# Mutations in a minibinder directed at DinB

The target is the putative damage-inducible protein DinB from Bacillales, or possibly one domain of it. Its binding site is a largely helical surface of hydrophobic side chains interspersed with polar ones, bordered by loops and the ends of the chain.

Target sequence: MFQTLDDFFKLWEFEADATQKILNQLTDESLSQEVTPQNWTLGRIAWHTVTAINIIASRTGLSFNAPAEDYPVPSSSKFISDSYQQASNAFVEAVKTQWTDDSLKEEQDFFGRKCQMVLFFYS

Starting binder: MNLLLALLFMAADALTVAYNIPKRKGNEEIAKEAEEVLKEFEEEVDIDSDEEVEKIKMKMLKVMEKVN

This is the structural model for those sequences.
Amino acid sequence: MFQTLDDFFKLWEFEADATQKILNQLTDESLSQEVTPQNWTLGRIAWHTVTAINIIASRTGLSFNAPAEDYPVPSSSKFISDSYQQASNAFVEAVKTQWTDDSLKEEQDFFGRKCQMVLFFYS
Amino acid sequence: MNLLLALLFMAADALTVAYNIPKRKGNEEIAKEAEEVLKEFEEEVDIDSDEEVEKIKMKMLKVMEKVN
């Protein structure tokens, strides 16, 4: 559980840096590779890292621009990696302007029902 | 779901992407490591325990670092 916004930002930025470096290694040709038994492609999973940020934002009442969950999987690896950077930056700026340490504590206990969709796709 | 758990699920997505990038040197050994961490996440981790969630997320991030 995060106690302050600063602690949350440190962990968010650490994970986001690692994720960004991974997404930057995608190629257009790799996106169509099937990865899961449910026939999720590499591109679809990569795009889910971007749309997952929007899912979190919608649950916490944050207002910022990010791709909608139903946006089709892009065919451009650069568009995916650029979209992740933009969504992550927008999320951090939204949290800085719209949350406090007190509201952070409140937001950490949001509904888990839509988070089951993330679990289902991964499992 | 709390924010820490959200970060864990996003790390799992990123690790899955990292596992499948075709140009990584040593992919078979790192791929086995990634698969073992993902399996541990699915089978062993109590997602209601912040300590267990943080521990498995750090394992995921360490494997991702090896891909880079």

The binder has 68 residues in three helices, the first supplying most of the interface. All structures and binding changes described here are computed, not measured. Each round mutates the parent sequence, meaning the best design so far, and is compared with it. Mutations always refer to the binder.

## Round 1: V17Q/E42R

The sequence containing V17Q/E42R is predicted to bind far more loosely. In the parent, V17 of helix 1 sits among target I22, L42, I45 and A46, while E42 of helix 2 rests against target Y122. The variant cannot be placed reliably on the target. Burying a polar amide in a hydrophobic pocket is a plausible cause, although the charge reversal may contribute.

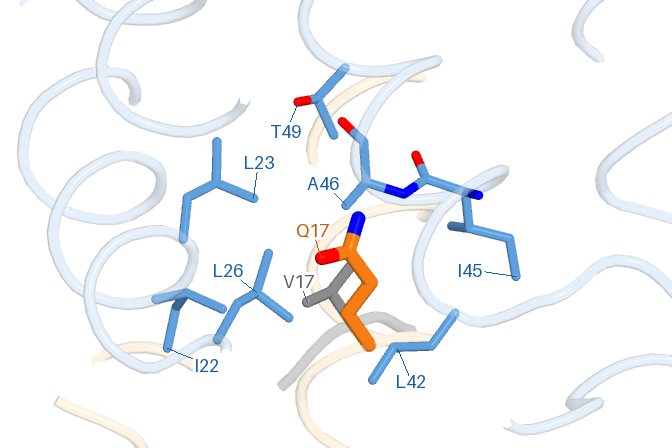
V17Q, overlaid on the parent pose, is shown near target I22, L42, I45 and A46, with the old side chain gray, the new one orange and target residues blue. The close-ups each come from a single predicted structure, whose polar contacts are dashed; only those that persist from model to model count as bonds in the text.

## Round 2: M1T/L3V/L7I/V67R

Our model suggests that M1T/L3V/L7I/V67R severely hinders recognition of the target. Originally, binder M1 meets target C115, L3 and L7 share an aromatic patch including target F2, F8 and W12, and V67 contacts target I22. No dependable complex emerges. The β-branched replacements may fit the patch poorly, and arginine brings charge to a nonpolar contact.

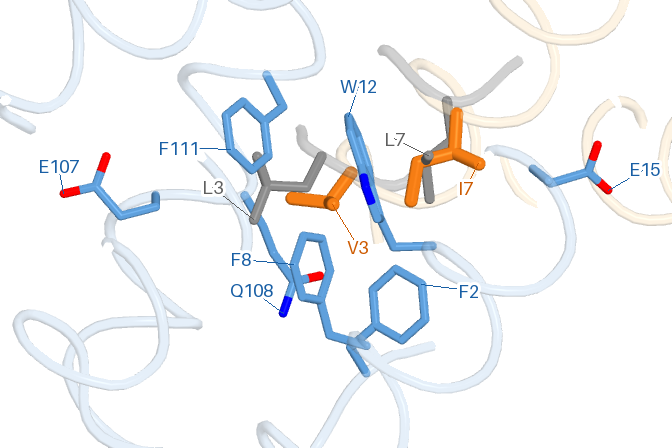
L3V and L7I are shown with target F2, F8, W12 and E15.

## Round 3: L7R/D13Y/F41M/V67L

Predicted binding under L7R/D13Y/F41M/V67L is greatly impaired, and the binder's position becomes uncertain. Arginine replaces a leucine beside target F2 and W12, while bulky tyrosine replaces the aspartate that hydrogen-bonds to target H48. Either could be disruptive, but neither is separable from the milder changes at F41, beside target L119 and Y122, and at V67.

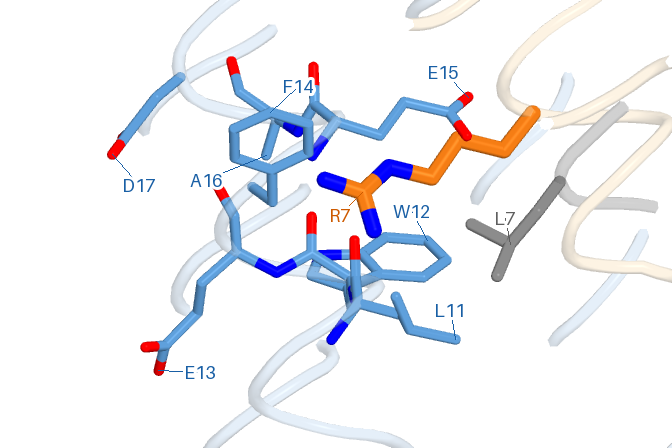
L7R, overlaid on the parent pose, is shown near target L11, W12 and E15.

## Round 4: V17D/E42F

Against the target, V17D/E42F is expected to make a much worse binder. Again no trustworthy arrangement is found. Phenylalanine could in principle suit target Y122, so suspicion falls on the carboxylate at position 17, which would be costly to strip of water.

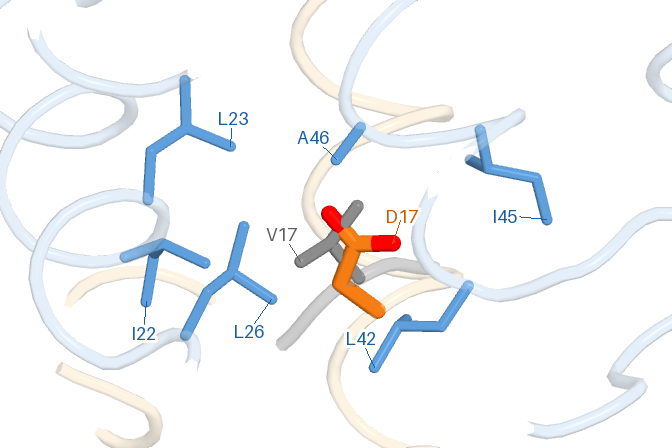
V17D, overlaid on the parent pose, is shown among target I22, L42, I45 and A46.

## Round 5: L7V/M10I/D13R/D50H

The computed binding outlook for L7V/M10I/D13R/D50H is strongly negative. In the parent, M10 lies between target W12 and I56, D13 bonds to target H48, and D50 of helix 3 bonds to the backbone of target M1. The variant's binding mode is unresolved. Losing both carboxylates while reshaping the hydrophobic side chains at positions 7 and 10 may disturb too much at once.

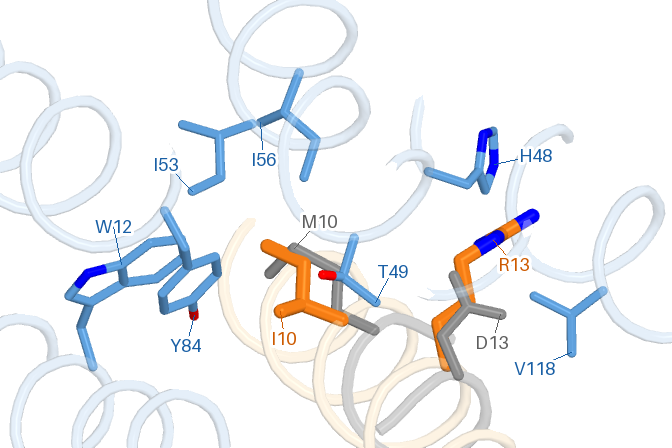
D13R and M10I are shown with target W12, H48, T49 and I56.

## Round 6: V17Q/F41L

When V17Q/F41L is introduced into the parent sequence, modelled binding is sharply weakened, leaving no credible pose. This time the accompanying mutation is conservative, trimming the side chain beside target L119 and Y122. Although never changed alone, position 17 appears to need a nonpolar residue.

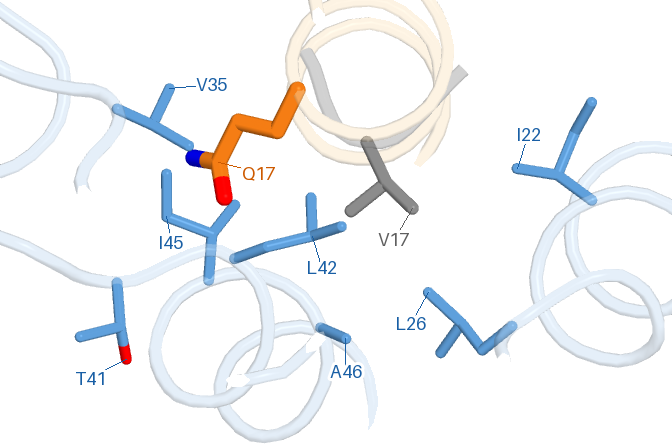
V17Q, overlaid on the parent pose, is shown beside target I22, L26, L42 and I45.

## Round 7: D50E/K57Y

The sequence containing D50E/K57Y is predicted to bind more tightly and becomes the parent. Y57 exchanges lysine's salt bridge with target E15 for a hydrogen bond, and also leans against target M1. E50 only grazes that methionine, whose backbone now bonds to binder E54. Binder L7 shifts from target E15 to L11, while binder E42 loses target Y122 and N68 loses its bond to target Q25. Tyrosine may help by combining a hydrogen-bond donor with a broad nonpolar surface.

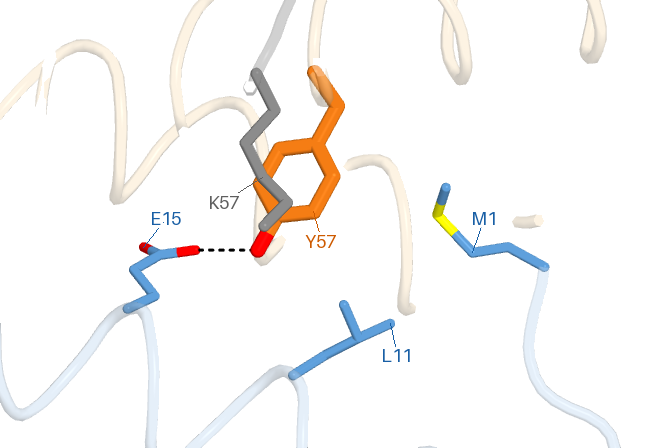
K57Y is shown with target M1, L11 and E15.

## Round 8: A12I/D13S/I21K/E50D

Our model suggests that A12I/D13S/I21K/E50D greatly hinders recognition, with no well-defined complex. The mutations enlarge an alanine near target Y122, remove the carboxylate bonded to target H48, put charge against target I22 and Q25, and shorten residue 50. Crowding at position 12 or partial burial of lysine could be responsible.

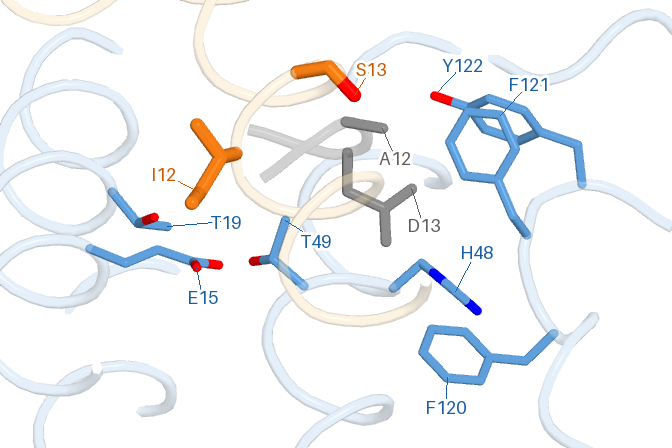
D13S and A12I, overlaid on the parent pose, are shown near target H48, T49, F121 and Y122.

## Round 9: L7N/N20Y/M58Y/E65A

Predicted binding under L7N/N20Y/M58Y/E65A is improved, and all four mutations are carried forward. Where N20 met target Q33 and V35, Y20 also reaches target L42 and hydrogen-bonds to the V35 backbone. Residue 58 moves from target M1 to L11, and A65 keeps glutamate's contact with target F14. N7 retains target W12 but gives up F2, F8 and L11. The added aromatic surface may underlie the gain, while the contacts offer no clear advantage for asparagine.

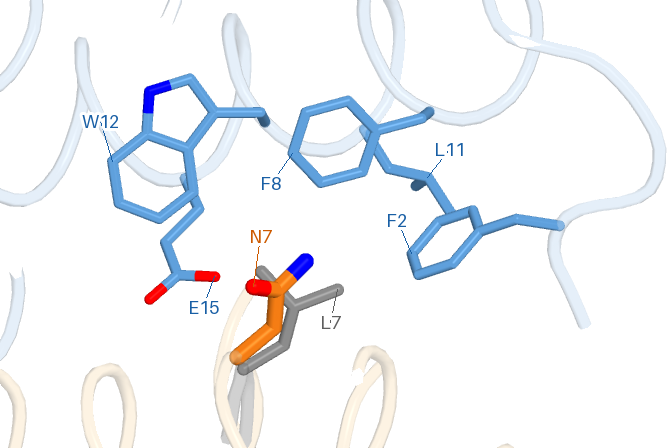
L7N is shown with target F2, F8, L11, W12 and E15.

## Round 10: N7L/M10A

Against the target, N7L/M10A is expected to make a worse binder. Leucine recovers target F2 and F8, but A10 abandons methionine's contacts with target W12, A52, I53 and I56, merely brushing E15. The emptied hydrophobic pocket probably costs more than leucine can return.

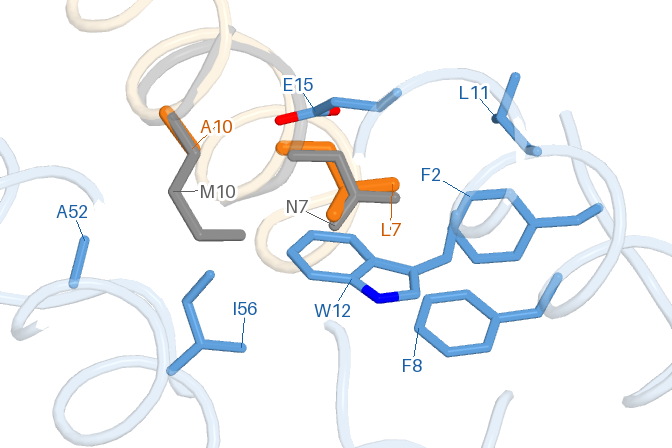
N7L and M10A are shown with target F2, F8, W12, A52 and I56.

## Round 11: N7L/Y20N/E50D/Y57K

The computed outlook for N7L/Y20N/E50D/Y57K, which restores four starting residues, is strongly negative. L7 touches more of the target, but N20 loses target L42 and the V35 backbone bond, bonding to Q33 instead. K57 lies against target L11 without re-forming its salt bridge to E15, and D50 scarcely reaches target M1. Binder Y58 also loses target L11. The result supports the reverted mutations as a group, without singling one out.

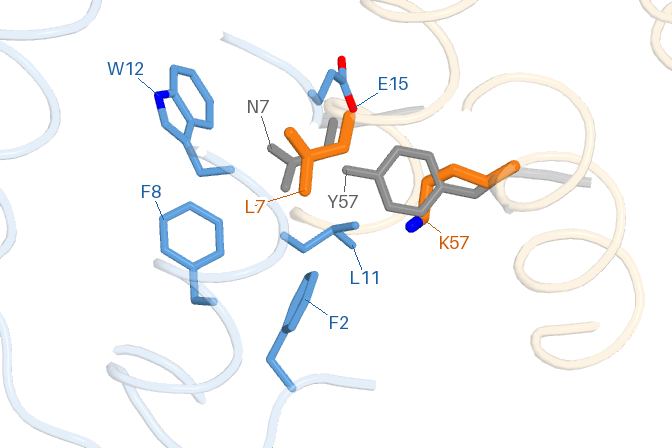
N7L and Y57K are shown with target F2, L11, W12 and E15.

## Round 12: D13E/E50Q

When D13E/E50Q is introduced, modelled binding is essentially unchanged, and the parent is retained. The longer E13 still hydrogen-bonds to target H48, while Q50 loosens its contact with target M1. Extra length at position 13 and loss of charge at position 50 both seem tolerable.

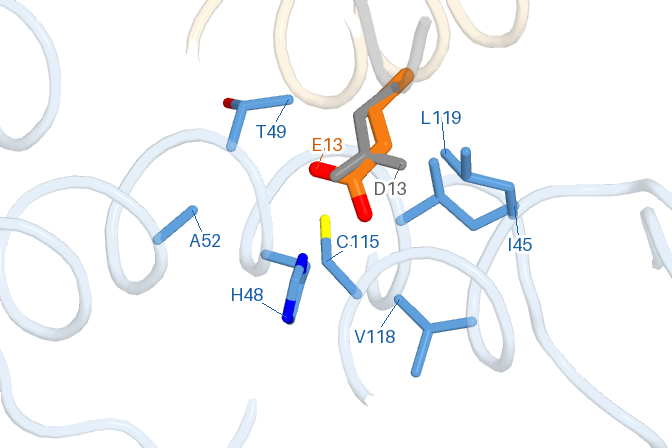
D13E is shown with target I45, H48, T49 and L119.

## Round 13: L3E/I21T

The sequence containing L3E/I21T is predicted to bind more loosely. E3 keeps target F2 and W99 but trades F8 for L104, and T21 keeps target Q25 but loses I22. Both mutations add polarity beside hydrophobic residues, and a charge within the aromatic patch seems particularly unsuitable.

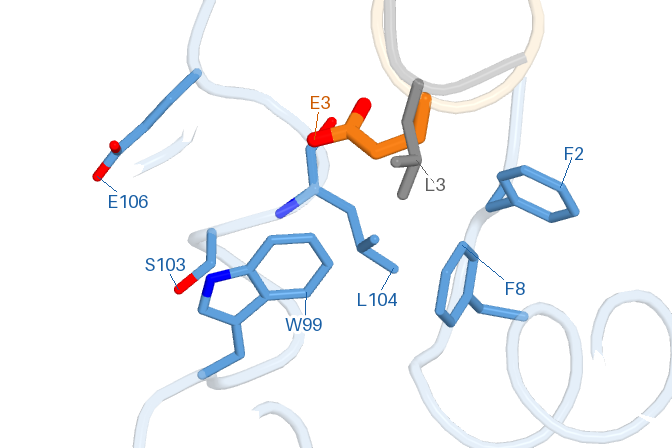
L3E is shown with target F2, F8, W99 and L104.

## Round 14: I21V/P22L

Our model suggests that I21V/P22L enhances recognition, and this variant becomes the parent. V21 also loses target I22, so that loss alone is unlikely to explain round 13. Residue 22 has no persistent target contact before or after, but removing proline may regularize helix 1. Consistent with a small adjustment, binder V17 gains target L26, R24 bonds to target Q33, and L3 reaches target Q108, although binder N2 loses its bond there.

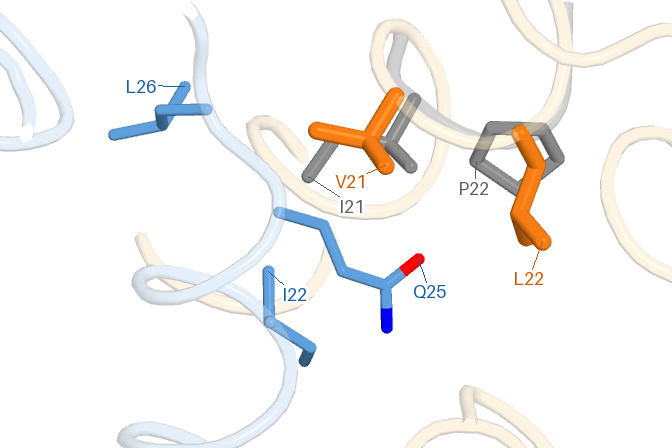
I21V and P22L are shown with target I22, Q25 and L26.

## Round 15: N7L/D13S/A14N/N68Q

Predicted binding under N7L/D13S/A14N/N68Q is impaired. L7 regains target F2, and the terminal Q68 remains peripheral. S13 loses the bond to target H48, while N14 bonds to target T19 and presses against T49. Binder V17 loses target L26, perhaps because the larger residue 14 displaces the helix.

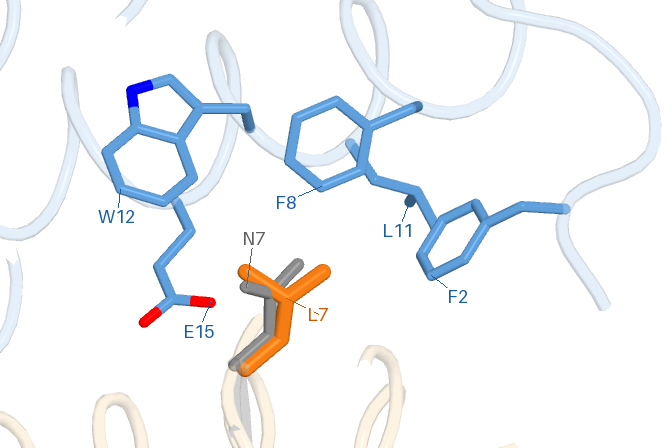
N7L is shown with target F2, F8, L11 and W12.

## Round 16: D13S/Y20E

Against the target, D13S/Y20E is expected to make an essentially unchanged binder, so the parent stays. S13 substitutes a hydrogen bond to target T49 for the one to H48 and contacts F121. E20 still lies along target V35 and L42 and bonds to Q33. In this combination, neither D13 nor Y20 is indispensable.

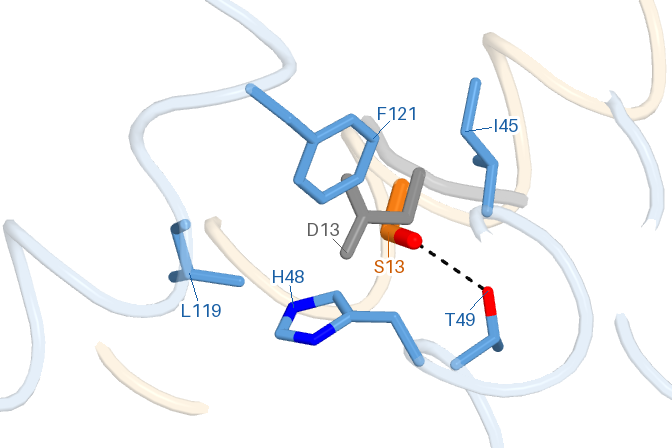
D13S is shown with target H48, T49 and F121.

## What the predictions favor

The best design is that of round 14, carrying L7N/N20Y/I21V/P22L/D50E/K57Y/M58Y/E65A. Its modelled interface is confident, and it is predicted to bind far better than the starting binder.

Final binder: MNLLLANLFMAADALTVAYYVLKRKGNEEIAKEAEEVLKEFEEEVDIDSEEEVEKIYYKMLKVMAKVN

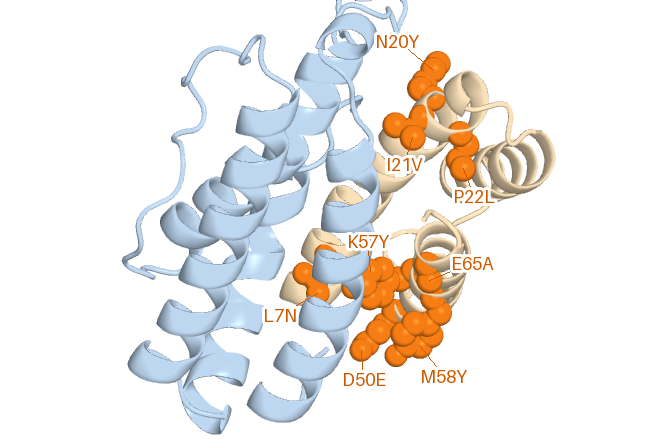
The final complex is shown with the target pale blue, the binder pale orange and side chains that differ from the start as orange spheres.

Because mutations come in groups, preferences at single positions remain inferences. The predictions favor a hydrophobic spine on helix 1: L3 against target F2, F8 and W99, M10 against target W12, A52 and I56, and V17 in the pocket around target I22, L42 and I45. Binder position 13 accepts aspartate, glutamate or serine when it can bond to target H48 or T49. Position 20 suits tyrosine or glutamate, both long enough to reach target L42. Asparagine serves at position 7 despite touching less of the target than leucine.

On helix 3, the predictions favor tyrosines at positions 57 and 58 beside target L11, with Y57 bonding to target E15. They also favor V21 together with a proline-free position 22. They argue against polar residues at position 17, charge at position 3 and truncation of M10, and more tentatively against enlarging A12 or A14 or placing bulky residues at position 13.